# Side-chain swaps in a minibinder against a HIT family protein

The target was a HIT family protein from Phycisphaerae.

Target sequence: MTCSACERIERIRLGTNPSFIAELRETYAVLHDHQPYRGWVVLLLKDHHEHFGQLPPDRQANIARDLGDAARAIRSVTNCPRINYECLGNVLAHVHWHVIPRYLSPTDPDPKKAVWVQPDSFLNAQLESKTRDEIVEKLRAGWRV

Starting binder: VAITAEELQDAELYEGRMAYRLFRRLLRRARRSGAADPYAGLSPEQARRFRALLEELRRQFGR

All structures and outcomes here are model predictions, untested by experiment.

## Helix contacts around the target's Val91 and Leu123

The first variant put phenylalanine in place of the binder's Ala19 and isoleucine in place of Leu53, both of which had grazed the target's Val91. Predicted affinity fell far below that of the starting design, which remained the baseline. The binder could not be placed reliably, and neither swap could be blamed individually.

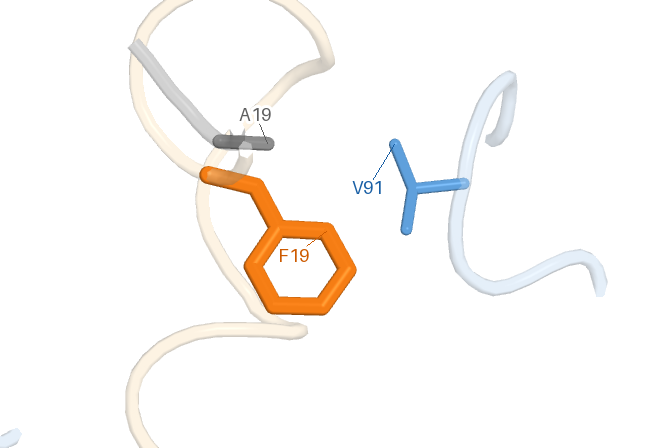
Phenylalanine in place of Ala19 near the target's Val91, with the old side chain gray, the new one orange and target residues blue. These views use one predicted model apiece and draw its polar contacts as dashes; a bond that most other predictions lack is treated as absent in the text.

Next came valine in place of Met18, which lay against the target's Asp120 and Leu123, and tyrosine in place of Leu22, which brushed its Asn124. The modelled hold tightened, and this pair entered the baseline. Val18 kept the Leu123 contact, Tyr22 hydrogen-bonded to the target's His34, and the binder's Arg21 settled against Asp120. The new bond may have helped, but the swaps were never separated.

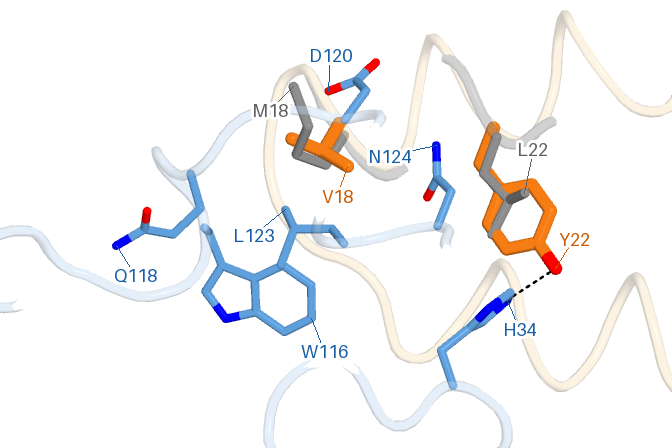
Valine and tyrosine in place of Met18 and Leu22, near the target's His34, Asp120, Leu123 and Asn124.

## The binder's loop

The binder's Glu15 rested against the target's Leu88 and Trp116, hydrogen-bonding to the Asn90 side chain and the backbone of Gly89 and Asn90. With tryptophan in its place, the variant was predicted to be a far worse binder than the baseline. No dependable complex emerged, perhaps because the large ring did not fit.

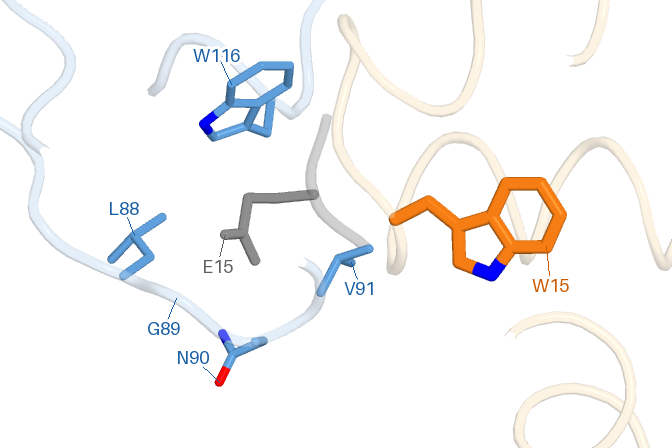
Tryptophan in place of Glu15, overlaid on the baseline pose beside the target's Leu88, Asn90 and Trp116.

Methionine in place of Glu15 brought a flexible, nonpolar chain to the same site. The computed complex showed severely impaired binding. Met15 touched the target's Leu88, Asn90 and Trp116 without hydrogen bonding, suggesting that filling the space was not enough.

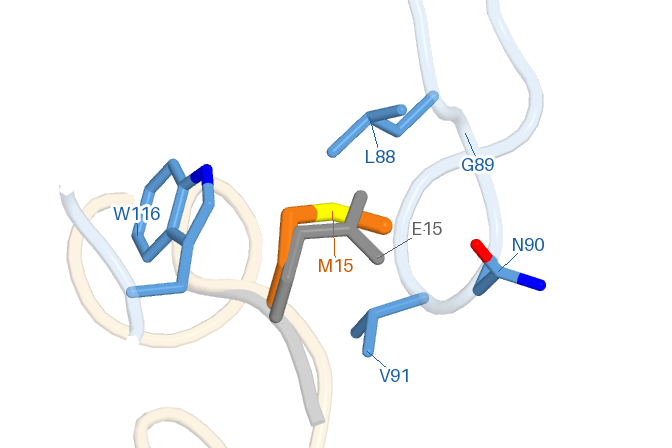
Methionine in place of Glu15, with the target's Leu88, Asn90 and Trp116.

Glutamine in place of Glu15 kept the shape but removed the charge. Relative to the baseline, it was predicted to disfavor complex formation, though less than methionine. Gln15 still met the target's Leu88 and Trp116 but lost the hydrogen bonds. Backbone NH groups often cradle a carboxylate, and a neutral amide was probably a poor substitute.

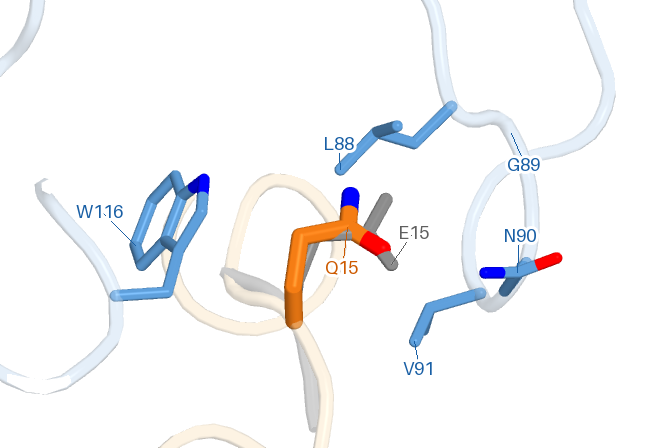
Glutamine in place of Glu15, with the target's Leu88, Gly89, Asn90 and Trp116.

## The target's Val42 pocket and the charged residues of the site

One variant combined arginine in place of Glu6, which formed a salt bridge with the target's Arg11, and phenylalanine in place of Leu13, which touched the target's His32 and Val42 and made a backbone hydrogen bond to its His98. Predicted affinity diminished. Arg6 paired with the target's Asp33 but approached its positive Arg132, while Phe13 reached further pocket residues, including Leu44, Leu92 and His96. Repulsion or crowding could have been responsible.

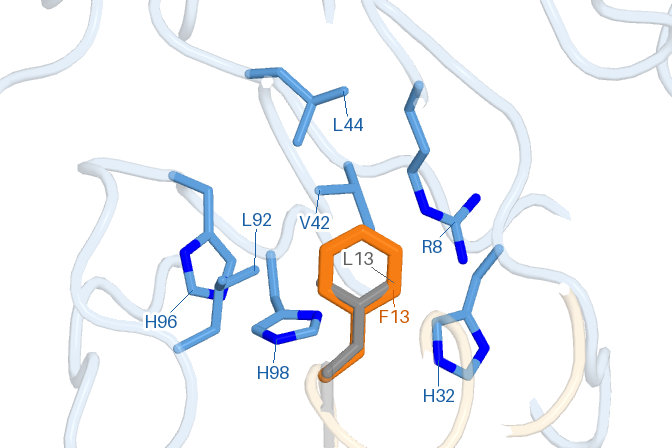
Phenylalanine in place of Leu13, among the target's Val42, Leu44, Leu92, His96 and His98.

Phenylalanine then went in place of Gln46, a hydrogen-bond partner of the target's Glu7. The modelled hold became much looser. The ring hardly reached Glu7, and the binder's Glu15 lost its bond to the target's Asn90 side chain, so the bulk may have shifted the wider interface.

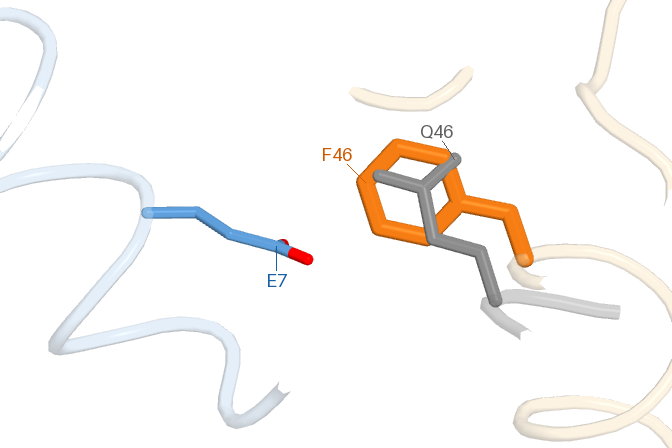
Phenylalanine in place of Gln46, beside the target's Glu7.

Asparagine in place of Leu13 made the residue facing the target's Val42 polar. This variant was computed to be a far worse binder than the baseline. The backbone bond to the target's His98 survived, but the side-chain packing vanished, implying that the pocket needed a hydrophobic occupant.

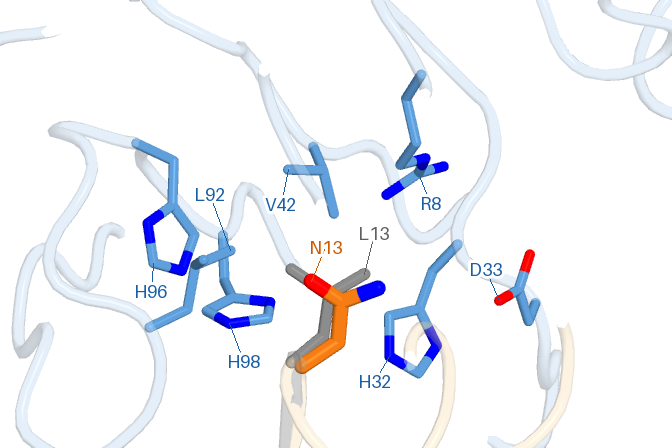
Asparagine in place of Leu13, with the target's His32, Val42 and His98.

Serine went in place of Asp10, which hydrogen-bonded to the target's His34 and sat against its likewise negative Asp33. Following this swap, the complex showed improved predicted binding, and Ser10 joined the baseline. Serine hydrogen-bonded to Asp33, while the binder's Leu13 gained contact with the target's Arg8 and His98. Trading charge repulsion for a hydrogen bond was the likely benefit.

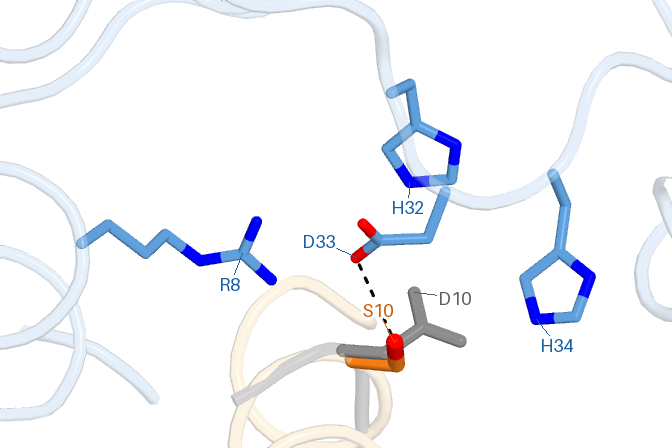
Serine in place of Asp10, beside the target's Asp33 and His34.

The binder's Arg21 formed a salt bridge with the target's Asp120. Relative to the updated baseline, methionine in its place strongly disfavored the modelled complex. Met21 still lay against Asp120, which pointed to the missing positive charge as the cause.

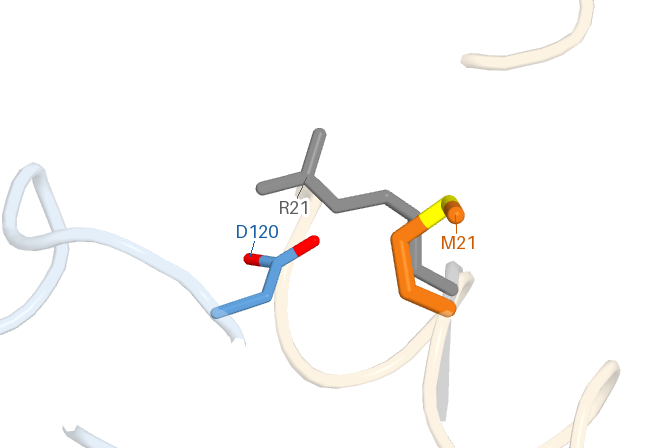
Methionine in place of Arg21, beside the target's Asp120.

Phenylalanine in place of Leu13 then appeared alone, replacing a leucine now nestled against the target's Arg8, Val42 and His98. Predicted affinity dropped. The ring touched more of the pocket, but the binder's Gln9 lost its contacts with Arg8, and Glu6 its bridge to the target's Arg11. Fitting the ring probably displaced the binder's first helix.

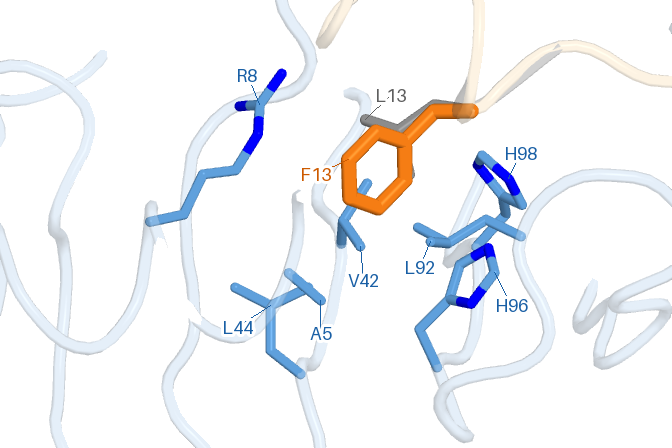
Phenylalanine in place of Leu13, among the target's Ala5, Arg8, Val42, Leu44 and Leu92.

Tyrosine in place of Gln46 offered the target's Glu7 a hydroxyl instead of an amide. The computed hold was much looser. Tyr46 did hydrogen-bond to Glu7, yet, as with phenylalanine here, the binder's Gln9 stopped leaning on the target's Arg8 and Glu15 lost its bond to the target's Asn90 side chain. Aromatic bulk seemed the shared problem.

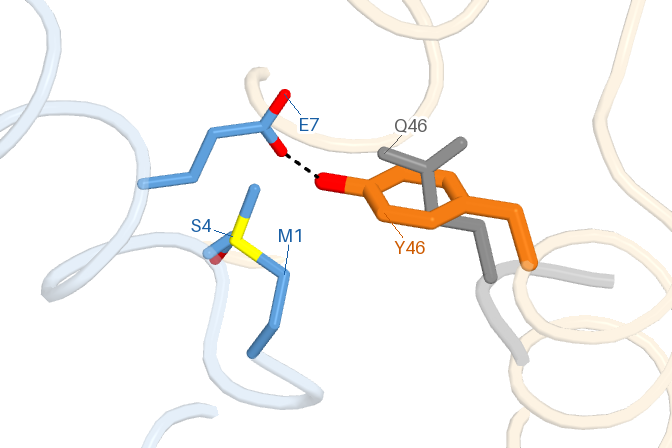
Tyrosine in place of Gln46, near the target's Met1, Ser4 and Glu7.

## Around the target's Leu88 to Leu92 loop

Tryptophan in place of Glu15, the partner of the target's Gly89 and Asn90, recurred with Ser10 present. It was again predicted to be a far worse binder than the baseline. Its position on the target stayed uncertain, consistent with a ring being unable to stand in for the carboxylate.

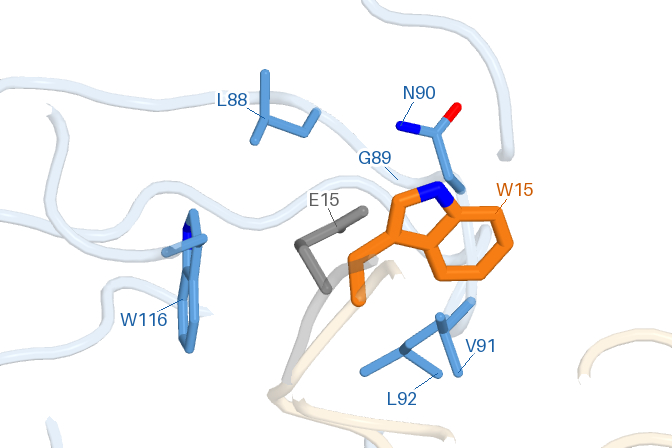
Tryptophan in place of Glu15, overlaid on the baseline pose near the target's Gly89, Asn90 and Trp116.

Glutamate in place of the pocket-filling Leu13 came with tyrosine in place of Leu53, which leaned on the target's Val91. The modelled complex showed greatly impaired binding. Tyr53 kept that contact and Glu13 formed a salt bridge with the target's Arg8, but the binder's Glu6 and Gln9 lost polar interactions. Charge in a largely hydrophobic pocket was a plausible cost, although tyrosine may have contributed.

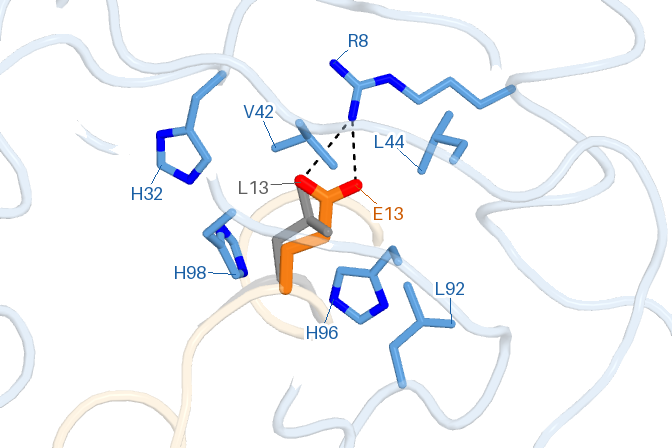
Glutamate in place of Leu13, with the target's Arg8, Val42 and His98.

The binder's Glu12 hydrogen-bonded to the target's Ser4. Asparagine in its place was predicted to disfavor complex formation strongly. Asn12 still bonded to Ser4, but the binder's Glu15 and Tyr22 lost their bonds to the target's Asn90 and His34 side chains. The shorter residue may have kept its partner by pulling the binder out of position.

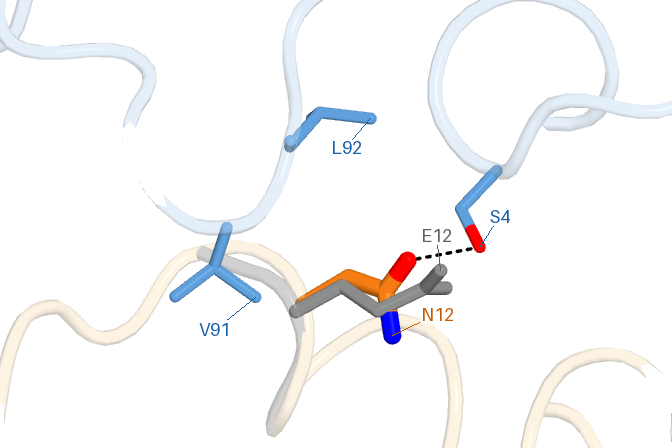
Asparagine in place of Glu12, near the target's Ser4, Val91 and Leu92.

Aspartate in place of Glu15 presented the same charge to the target's loop on a shorter arm. Computed affinity diminished. Asp15 retained contact with the target's Leu88 and Trp116 and bonded to its Asn90 side chain, but missed the backbone. Reach apparently mattered along with charge.

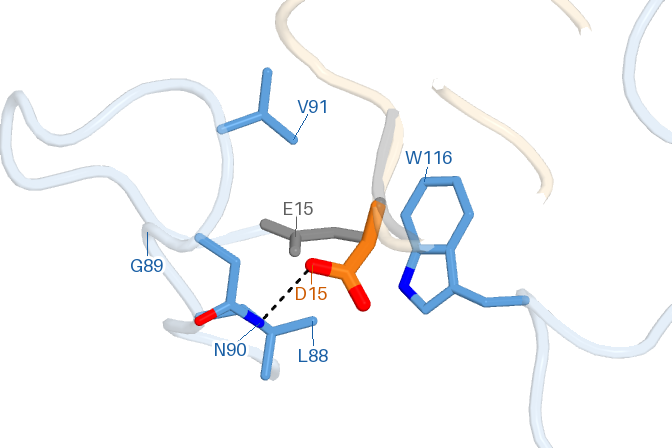
Aspartate in place of Glu15, with the target's Leu88, Gly89, Asn90 and Trp116.

## The rim near the target's Asp120 and N-terminus

Lysine went in place of Arg21, the salt-bridge partner of the target's Asp120. The predicted hold was about the same, and the baseline kept arginine. Lys21 only skimmed Asp120, so, given the methionine result, nearby positive charge seemed more important than close contact.

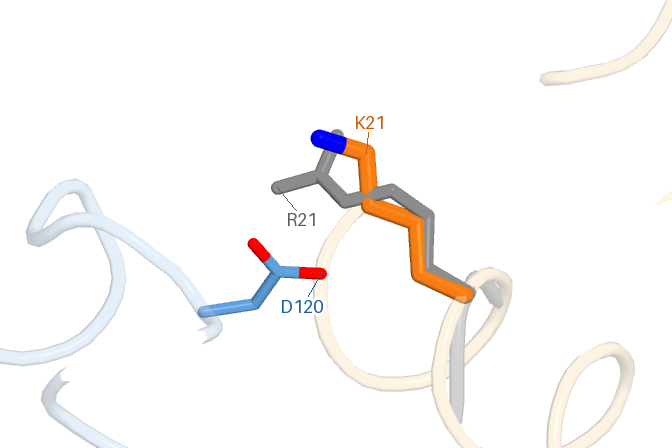
Lysine in place of Arg21, beside the target's Asp120.

Threonine in place of Glu45 changed a residue that brushed the target's Met1 and Thr2. The variant was modelled as roughly as good a binder as the baseline and was not carried forward. Thr45 made no lasting target contact, suggesting that this position contributed little.

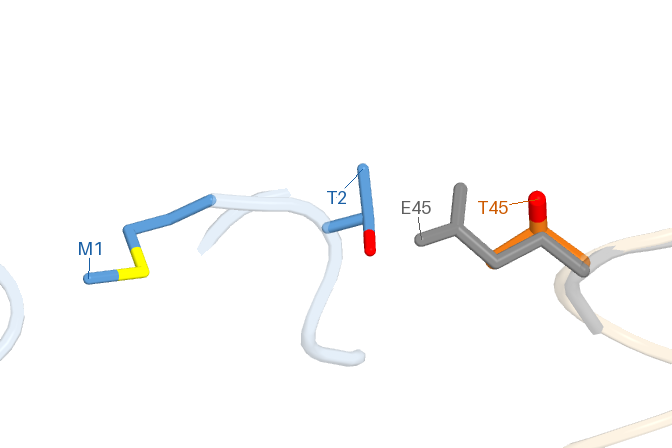
Threonine in place of Glu45, near the target's Met1 and Thr2.

Tyrosine went in place of Arg25, which lightly touched the target's Asn124. Following the swap, predicted binding was impaired. Tyr25 found no stable partner, and the binder's Glu6 and Tyr22 lost their bonds to the target's Arg11 and His34. The local contacts did not explain those losses.

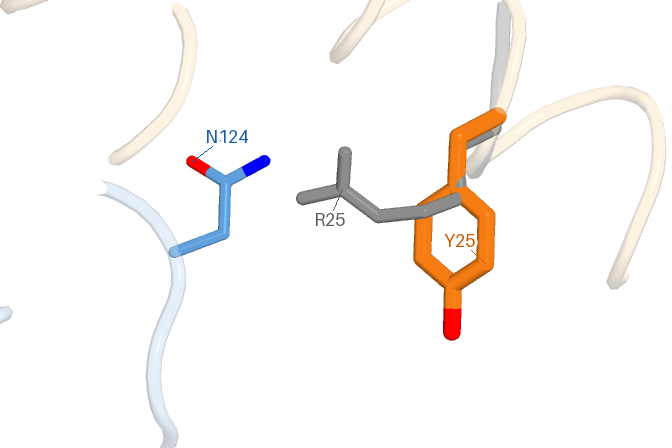
Tyrosine in place of Arg25, near the target's Asn124.

## The whole interface

The best design carried serine in place of Asp10, valine in place of Met18 and tyrosine in place of Leu22. It was predicted to bind far better than the start, with a confidently modelled interface.

Final binder: VAITAEELQSAELYEGRVAYRYFRRLLRRARRSGAADPYAGLSPEQARRFRALLEELRRQFGR

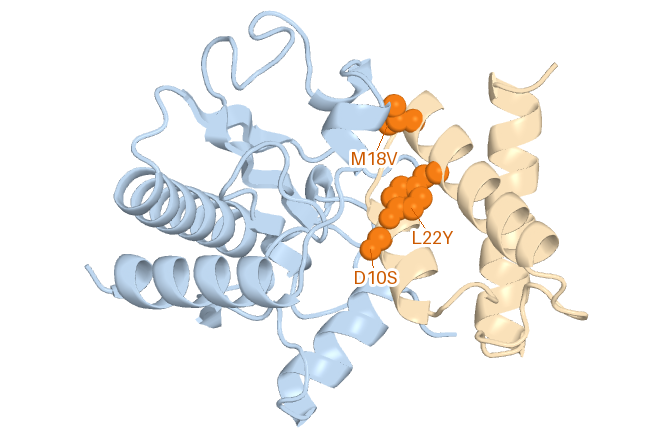
The final complex, with the target pale blue, the binder pale orange and side chains changed from the start as orange spheres.

The predictions favored a binder anchored by Glu15, with the charge and length to bond to the target's Gly89 and Asn90 backbone, and by Leu13, a medium-sized hydrophobic residue in the target's Val42 pocket. Around these, they favored a small, neutral hydrogen-bond donor at binder position 10 facing the target's Asp33, a positive charge at 21 near its Asp120, and Glu12 and Gln46 reaching its Ser4 and Glu7. The binder's Val18 and Tyr22 were favored as a pair.

They argued against an acid at binder position 10, a nonpolar residue at 21, asparagine at 12 or 13, aromatic rings at 13, 25 or 46, and every replacement tried for Glu15. Larger side chains that added local contacts often came with lost bonds elsewhere and weaker predicted binding.